Side-chain substitutions in a minibinder against PcfJ

The target was PcfJ from Enterococcus faecalis, possibly a single domain of it: MNLTKFQKWFIRKGERFNYYMDYLHMLEELDTPLNDDTVLYPENLQVAHDNAVNTLNLLKSEIEEKEYEERKKQIKVFEAEIDDLLFLTPHSLQEIVQEGSILHHCVGSQRYLEQHKQGATTIVFIRKKEEPNLPYFTLEYRNQQVTQIQGKSNRQEVPEKIKQAVRQWQENLQHALSS

The starting binder was this 94-residue design: NKMTKEEYKKYLEDMLEYVEEELEEFREYVKRKFGRRVLNELQNAASLGINSSSFINSLSSSSGVSPFWVEVLLAFFIAFGNTEKALKKALKEL

Co-folded model of the target and the binder:
């Protein structure tokens, strides 16, 4: 590491060490060679940092999608059509994030993503058959029970029609799983 | 083009404040992330002007911190420490 180049680059620009340390840690995680001055002392640290963040997110997303394929097969049995409602399983972790964003609730949080991926909980989308791509309600199935049903807001009352459909869905699911 | 004496003094004071803030935050980071021993060894080496490959490899071996990180941490202490001394000297002589 060239001390004169580091001193001129870092101190003259008034860079923050925490931001630079985060950048270097991301380069390590990416297995980027750390012997190149253009990598060690980028012309714009913020741009280099943001590019590293974006690259890590893209790579992690691709790896997680491959790992999710087995989970996706295991939860296929959760899919159903009951009356005018569809019970759908997420095709990717990104769909869970999108569901939570559109419905303004916490289901898209990293904690729920990890639990769904690992099988500690199962997230199921409830959608109108006439609008299958539009988020409507989200349910959580944990420990053989429906533990939560959430609509567009955490405070929205769940209509009795939805509760009845979920009860029918759970009964059908438990019958299918017990054979 | 040319700074007044008061503008130049203000510039030096601002730079010193930046350097001192970064050094203090950096000491706490190194202590928290790599431990008191690594912090002490790096500060001692920097105060003596030691920045050799043999020191870097020795500390890396004994601490489990990679040679790259030892080199980066040492470079920070040397660069900021030298700048702090130069700024204090310039302000004192002004």
């Amino acid at each position: 590491m060239n001390l004169t180049k580091f001193q001129k680059w870092f101190i003259r620009k008034g860079e923050r060490f925490n931001y630079y340390m985060d950048y270097l840690h991301m380069l390590e995680e990416l297995d980027t060679p750390l012997n190149d001055d253009t990598v060690l002392y980028p012309e714009n640290l913020q741009v280099a940092h943001d590019n590293a963040v974006n690259t890590l997110n893209l790579l992690k997303s691709e790896i997680e999608e491959k790992e999710y394929e087995e989970r996706k097969k295991q939860i296929k049995v959760f899919e159903a059509e009951i009356d005018d409602l569809l019970f759908l399983t997420p095709h990717s972790l990104q769909e869970i994030v999108q569901e939570g964003s559109i419905l303004h609730h916490c289901v898209g949080s990293q904690r729920y993503l990890e639990q769904h991926k690992q099988g500690a909980t199962t997230i199921v989308f409830i959608r109108k058959k006439e609008e299958p791509n539009l988020p409507y309600f989200t349910l959580e199935y944990r420990n053989q029970q429906v533990t939560q049903i959430q609509g567009k807001s955490n405070r929205q009352e769940v209509p009795e029609k939805i509760k009845q459909a979920v009860r029918q869905w759970q009964e059908n699911l438990q019958h299918a799983l017990s054979s | 083009n040319k700074m007044t004496k008061e503008e130049y003094k203000k510039y030096l004071e601002d730079m010193l404040e930046y350097v001192e803030e970064e050094l203090e935050e950096f000491r706490e980071y190194v202590k928290r992330k790599f431990g008191r021993r690594v912090l002490n060894e790096l500060q001692n080496a920097a105060s003596l002007g030691i920045n050799s490959s043999s020191f870097i490899n020795s500390l890396s071996s004994s601490s489990g911190v990679s040679p790259f990180w030892v080199e980066v941490l040492l470079a920070f202490f040397i660069a900021f420490g030298n700048t702090e001394k130069a700024l204090k000297k310039a302000l004192k002589e002004l």

The site was a largely helical surface of the target, with a hydrophobic stretch formed by Phe6, Phe10, Ile11, Phe17, Met21 and Leu24. Binder helix 1 ran past the target's Gly14–Arg16 loop and on toward His25, while binder helix 4 covered much of the hydrophobic stretch and reached the polar target residues Gln7 and Glu28.

All structures and binding effects described here were computed, not measured. Each mutant was built from and compared with the parent, meaning the best design up to that point.

1. M15I+F80L changed binder Met15, which grazed target Ile11, and Phe80, which rested against target Phe10 and Ile11. Predicted affinity was essentially unchanged, and the starting design remained the parent. Ile15 still brushed Ile11, Leu80 kept only Phe10, and the backbone of binder Ala79 gained a hydrogen bond to target Gln7. A smaller hydrophobic side chain therefore seemed tolerable at position 80.

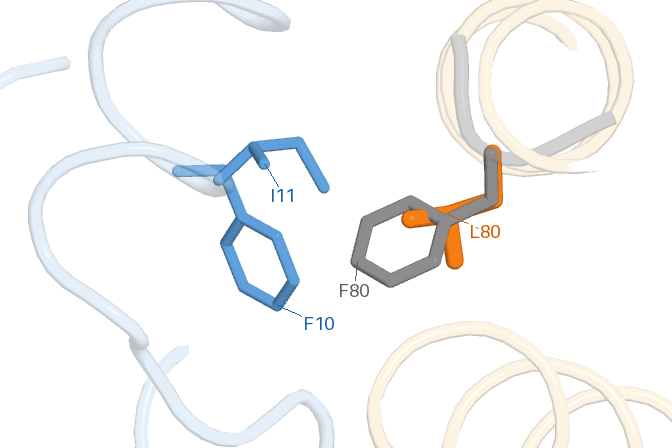
F80L beside target Phe10 and Ile11, with the old side chain in gray, the new one in orange and target residues in blue. Each close-up shows one of several predicted models, with close polar atoms joined by dashes; a bond that most other predictions lack is treated as absent in the text.

2. E21W+E22L replaced neighbouring glutamates. Binder Glu21 had no lasting target contact, whereas Glu22 formed a salt bridge with target Arg16 and a hydrogen bond to the Phe17 backbone. Predicted affinity decreased sharply, and the mutant was dropped. It could not be placed reliably on the target. Leucine can make neither polar interaction, a plausible cause, although the tryptophan may have contributed.

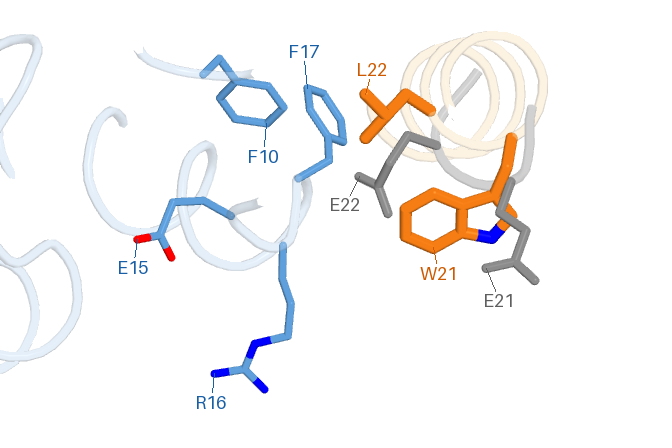
E21W+E22L with target Phe10, Glu15, Arg16 and Phe17.

3. F34Y+A75I altered Phe34 in helix 1, which lacked a regular target partner, and Ala75 in helix 4, which only just reached target Met1, Leu3 and Phe6. The pair was predicted to boost binding and became the parent. Ile75 nestled against Leu3 and Phe6, and binder Phe76 picked up target Met21. Since Tyr34 stayed out of the interface, fuller hydrophobic packing at position 75 was the likelier explanation, though it was not tested alone.

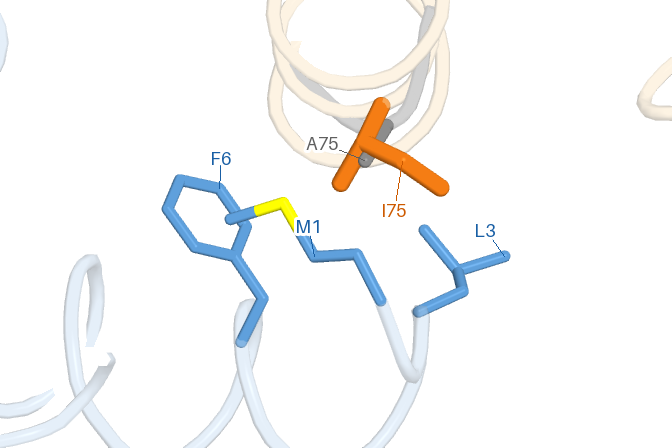
A75I with target Met1, Leu3 and Phe6.

4. E71L+I75T exchanged that isoleucine along with binder Glu71, which lay against target Met1 and hydrogen-bonded to its backbone. Predicted binding stayed about level, so the parent was kept. Leu71 touched Met1 without the hydrogen bond, and Thr75 contacted target Met1, Leu3 and Phe6. This edge of the site appeared to accept varied chemistry.

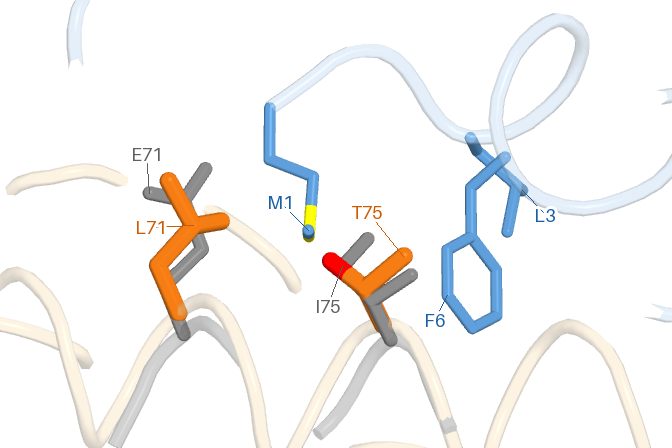
E71L+I75T near target Met1, Leu3 and Phe6.

5. In E25Y+W69S, the original Glu25 formed a salt bridge with target Arg16 and touched Phe17. Binder Trp69 covered target Met21, Leu24 and His25 and hydrogen-bonded to Glu28. The mutant was predicted to diminish binding and was set aside. Tyr25 met target Phe17 and Asn18, while Ser69 scarcely reached His25 and Glu28. Losing the salt bridge and the indole's contacts together, with little in return, may have been the cost.

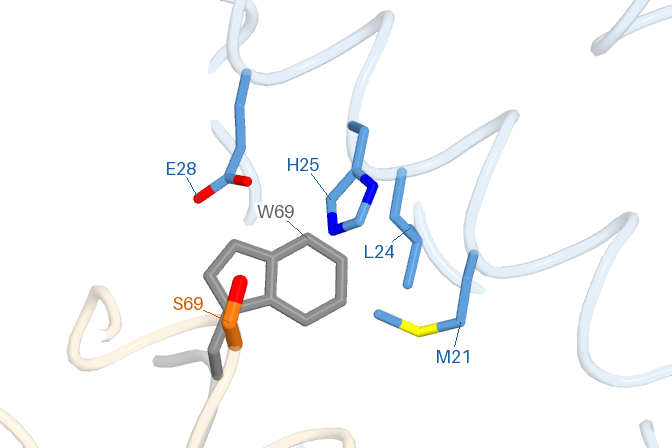
W69S with target Met21, Leu24, His25 and Glu28.

6. E22I+F26W changed binder Glu22, the partner of target Arg16 and the Phe17 backbone, and Phe26, which leaned on target Phe17 and Met21. A large decrease in predicted affinity left the parent in place. No dependable binding mode emerged. Isoleucine cannot supply the glutamate's polar bonds, and tryptophan may also have been too bulky at position 26.

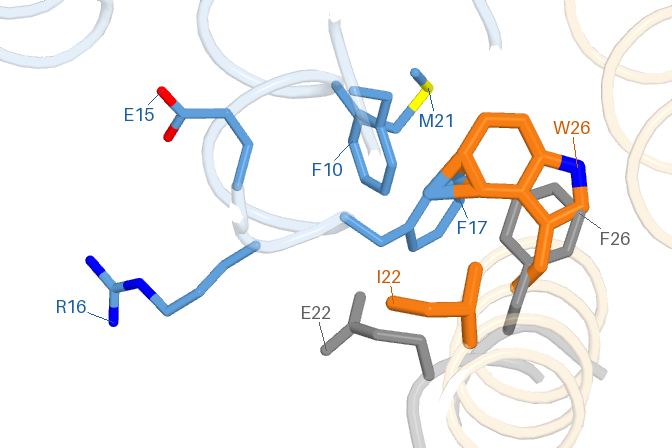
E22I+F26W among target Arg16, Phe17 and Met21.

7. E22Y+F68L put an aromatic ring in place of the same glutamate and shortened binder Phe68, then in contact with target Leu34. This combination was predicted to diminish binding severely and was discarded. The modelled complex was too uncertain to interpret. Glu22 had now been replaced in every mutant that lost its placement, which pointed toward that position without clearing Leu68.

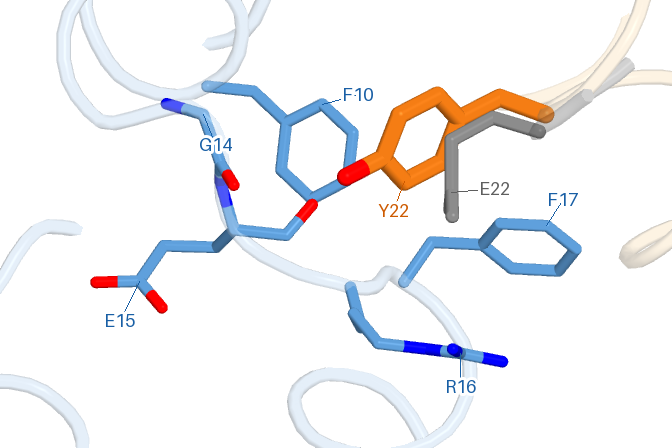
E22Y beside target Gly14, Glu15, Arg16 and Phe17.

8. E25V+S66K replaced binder Glu25, which engaged target Arg16 and Phe17, and Ser66, a loop residue with no persistent target contact. Predicted affinity increased, making this mutant the parent. Lys66 formed a salt bridge with target Glu28, while Val25 only skimmed Phe17 and Asn18. Binder Tyr18 also gained contact with target Arg16, and Tyr29 a hydrogen bond to target His25. These additions may have outweighed the salt bridge given up at position 25.

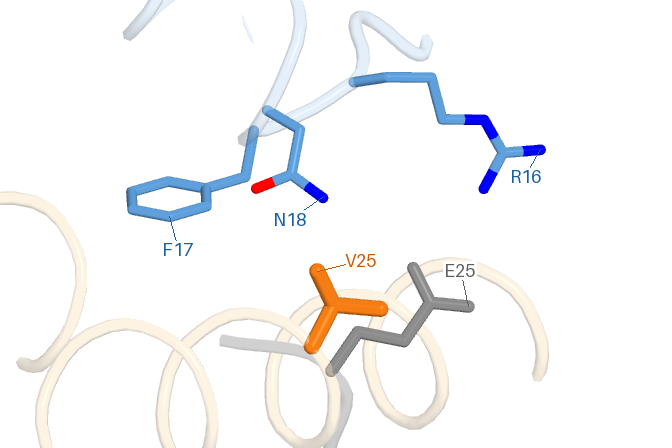
E25V with target Arg16, Phe17 and Asn18.

9. Y18V+E22K altered binder residues facing the target's loop. Tyr18 lay along target Ile11 and Gly14 through Arg16, hydrogen-bonding to the Glu15 backbone, and Glu22 paired with Arg16. Predicted affinity decreased steeply, and neither substitution was kept. The mutant found no convincing position on the target. Valine lacks tyrosine's reach and hydroxyl, and lysine would be expected to repel the arginine.

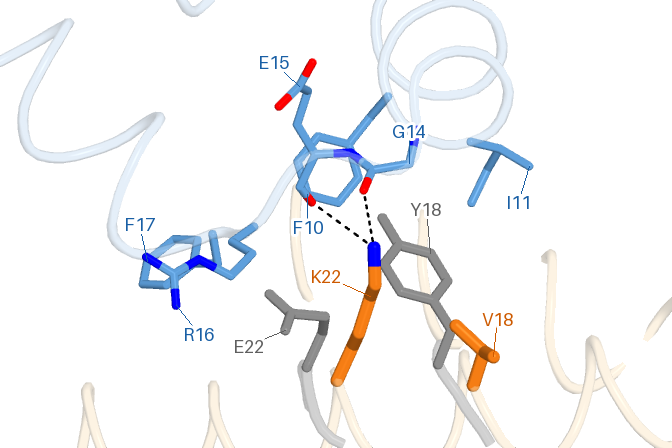
Y18V+E22K with target Ile11 and the stretch from Gly14 to Phe17.

10. Y18M+E71F+A79F combined another replacement of that tyrosine with changes to Glu71, at target Met1, and Ala79, at target Phe6. It was predicted to diminish binding greatly and was not carried forward. Met18 made no sustained contact, and Phe71 stayed by Met1. Phe79 spread over target Phe6, Gln7, Phe10 and Ile11, but binder Phe80 lost Phe10 and Ile11. The new ring seemingly displaced its neighbour while the hold on the loop weakened.

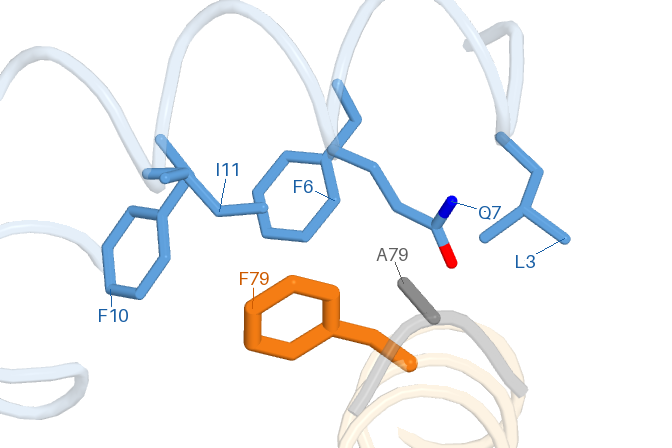
A79F among target Phe6, Gln7, Phe10 and Ile11.

11. F26I+W69T+I75Q changed Phe26, on target Phe17; Trp69, across target Met21, Leu24, His25 and Glu28; and Ile75, against target Leu3 and Phe6. Together they were predicted to boost binding, and the mutant became the parent. Ile26 retained Phe17, Thr69 left the interface, and Gln75 hydrogen-bonded to target Tyr41. Binder Lys33 gained a hydrogen bond to target His25 and Leu73 reached target Phe17, while contacts with target Met1 disappeared. A modest resettling with new polar bonds may have made up for the tryptophan, but no single substitution could be credited.

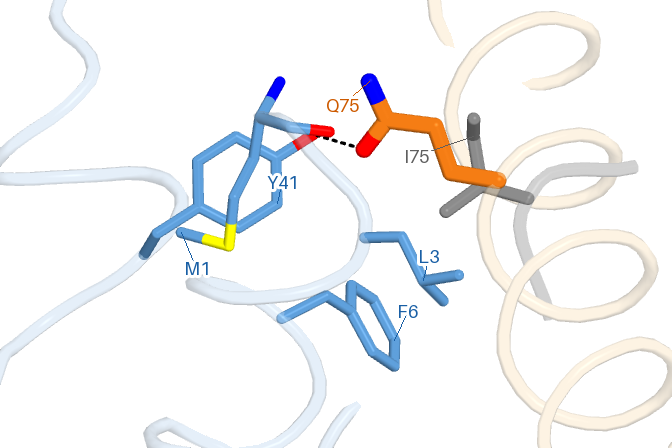
I75Q with target Met1, Leu3, Phe6 and Tyr41.

12. F68V+F80Q replaced rings near opposite ends of helix 4. Phe68 sat among target Leu24, Leu34 and Leu40, and Phe80 against target Phe6, Phe10 and Ile11. Predicted affinity decreased markedly, so the parent stood. No well-defined complex was obtained. Leucine had been tolerated at position 80, suggesting that glutamine's polarity, valine's short reach at position 68, or both were responsible.

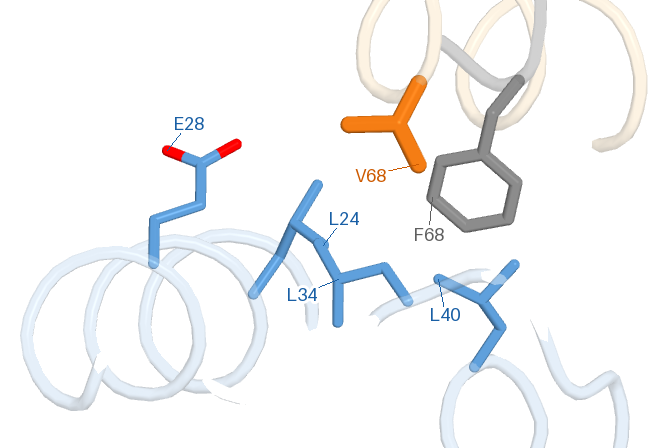
F68V near target Leu24, Glu28, Leu34 and Leu40.

13. I26V+K33R+V72L made conservative changes to Ile26, on target Phe17; Lys33, bonded to target His25; and Val72, in light contact with target Tyr20, Leu24 and Tyr41. The set was predicted to diminish binding strongly and was dropped. Val26 kept Phe17, Arg33 merely brushed His25, and Leu72 pressed against target Tyr20 and Met21. Binder Gln75 lost its bond to Tyr41. The added packing apparently could not offset the missing hydrogen bonds.

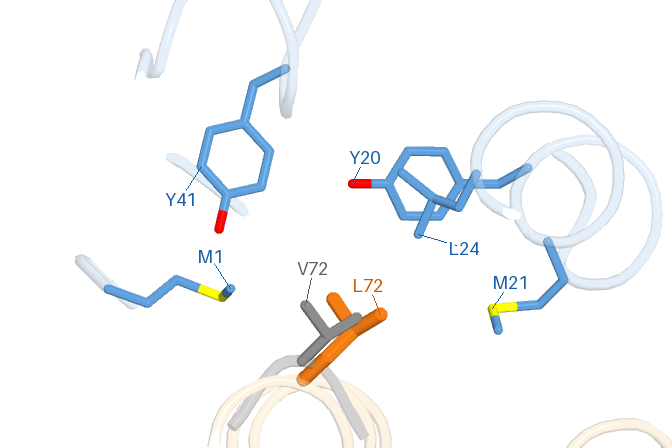
V72L with target Tyr20, Met21, Leu24 and Tyr41.

14. Y18Q+V19E+K33S involved Tyr18, bonded to the target's Glu15 backbone; Val19, which grazed target Ile11; and Lys33, the partner of target His25. There was a large decrease in predicted affinity, and the parent was retained. Without a trustworthy model of the complex, the cause stayed open. Loss of the tyrosine, a charge near hydrophobic Ile11 and a serine too short for His25 were all candidates.

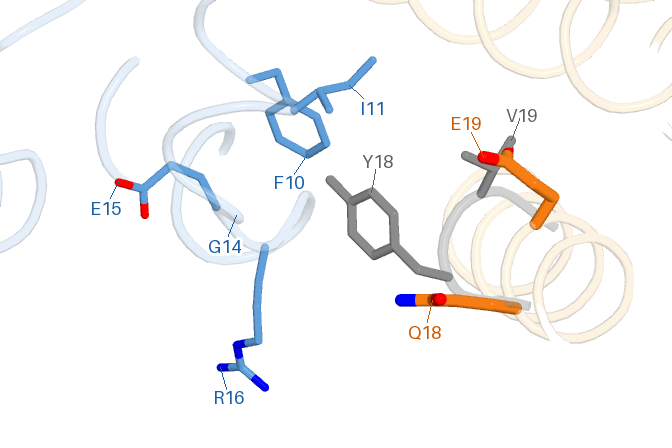
Y18Q+V19E beside target Ile11, Gly14, Glu15 and Arg16.

15. Y18M+I26M+F76D changed Tyr18 at the target's loop, Ile26 at target Phe17, and Phe76, which was surrounded by target Phe6, Phe10, Phe17 and Tyr20. Predicted affinity decreased drastically, and the mutant went no further. Its position on the target was unresolved. Burying aspartate among aromatic rings should be costly, although Met18 had also appeared in a heavily penalized mutant before.

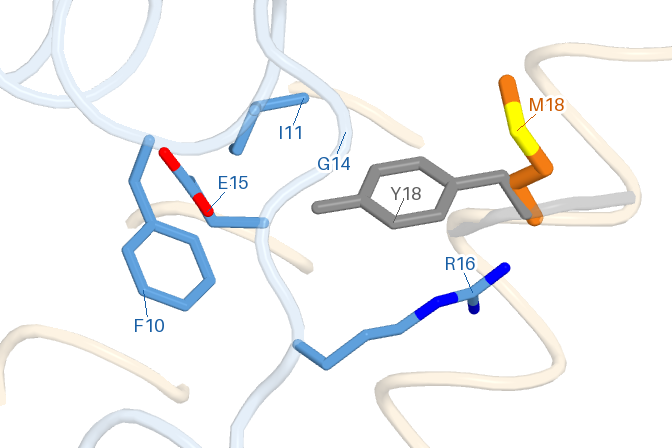
Y18M laid onto the parent's pose, with target Ile11, Gly14, Glu15 and Arg16.

16. I26T+K33R revisited the helix 1 residues touching target Phe17 and His25, respectively. The pair was predicted to diminish binding substantially and was not adopted. Thr26 still met Phe17, but Arg33 had no stable partner, and binder Tyr29 lost its packing against target Phe17 and Met21. As in mutant 13, a smaller residue 26 accompanied an arginine that did not reproduce lysine's hydrogen bond, so either could have mattered.

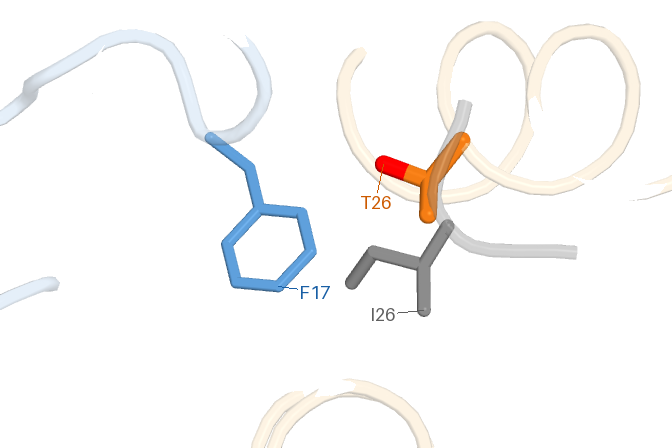
I26T next to target Phe17.

17. E22Q+I26T+T69W neutralized Glu22, the partner of target Arg16, changed Ile26 on target Phe17, and returned tryptophan in place of the unengaged Thr69. Predicted affinity decreased, leaving the parent unchanged. Gln22 lost the salt bridge but kept the bond to the Phe17 backbone, perhaps explaining why this mutant held a defined position when others lacking Glu22 had not. Thr26 stayed on Phe17 and Trp69 regained its earlier contacts, but binder Lys33 and Gln75 lost their hydrogen bonds.

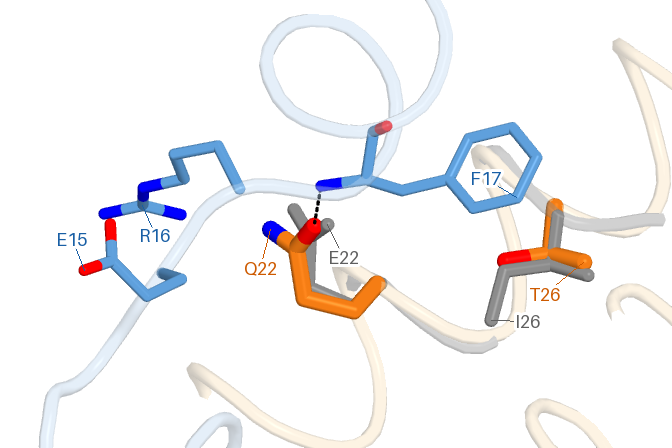
E22Q+I26T with target Glu15, Arg16 and Phe17.

18. F76V+T83L replaced Phe76, within the target's aromatic cluster, and Thr83, which hydrogen-bonded to target Gln7 and touched Ile11. The mutant was predicted to diminish binding sharply and was set aside. No credible arrangement of the two proteins resulted. Valine probably left the cluster underfilled, and leucine's side chain could not bond to Gln7.

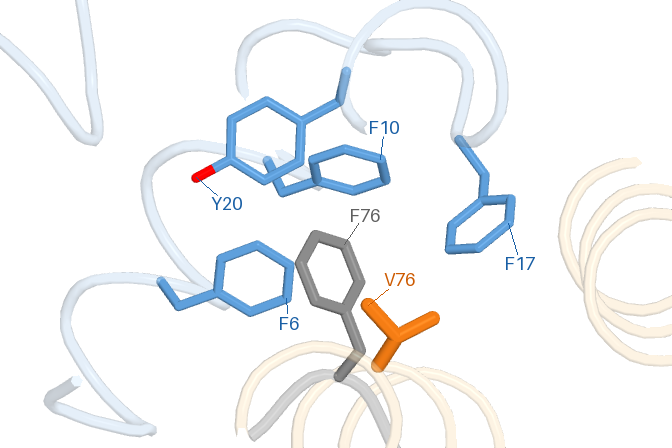
F76V among target Phe6, Phe10, Phe17 and Tyr20.

The best design overall was mutant 11, which carried E25V+F26I+F34Y+S66K+W69T+A75Q relative to the start. Its predicted binding was far better than that of the starting design, and its interface was modelled with confidence.

Its sequence was: NKMTKEEYKKYLEDMLEYVEEELEVIREYVKRKYGRRVLNELQNAASLGINSSSFINSLSSSSGVKPFTVEVLLQFFIAFGNTEKALKKALKEL

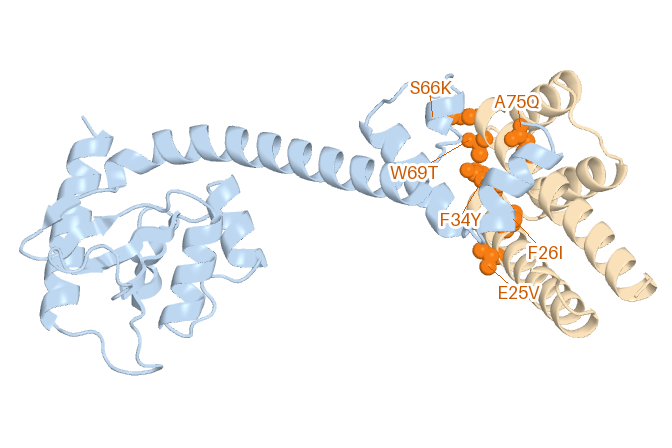
The final complex, with the target in pale blue, the binder in pale orange and side chains that differ from the start as orange spheres.

In helix 1, the predictions favored tyrosine at position 18 and glutamate at 22, which hydrogen-bonded to the target backbone on either side of Arg16, with the glutamate also pairing with that arginine. Farther along, they favored a hydrophobic residue such as isoleucine at 26 against target Phe17, and binder Tyr29 and Lys33 as partners for target His25.

In helix 4, the preferred design placed Phe76 in the target's aromatic cluster, Phe68 among its leucines and Thr83 at target Gln7, with a large hydrophobic residue at 80. Around this core, Lys66 facing target Glu28 and Gln75 facing target Tyr41 each arrived in a mutant with higher predicted affinity, while positions 25, 69 and 71 could change in some combinations.

The predictions argued against replacing Tyr18 or Glu22, shrinking Phe68 or Phe76, putting polar groups at 76 or 80, crowding position 79, and pairing a smaller residue 26 with arginine at 33. Because every mutant carried several substitutions, these preferences remained inferences from combinations.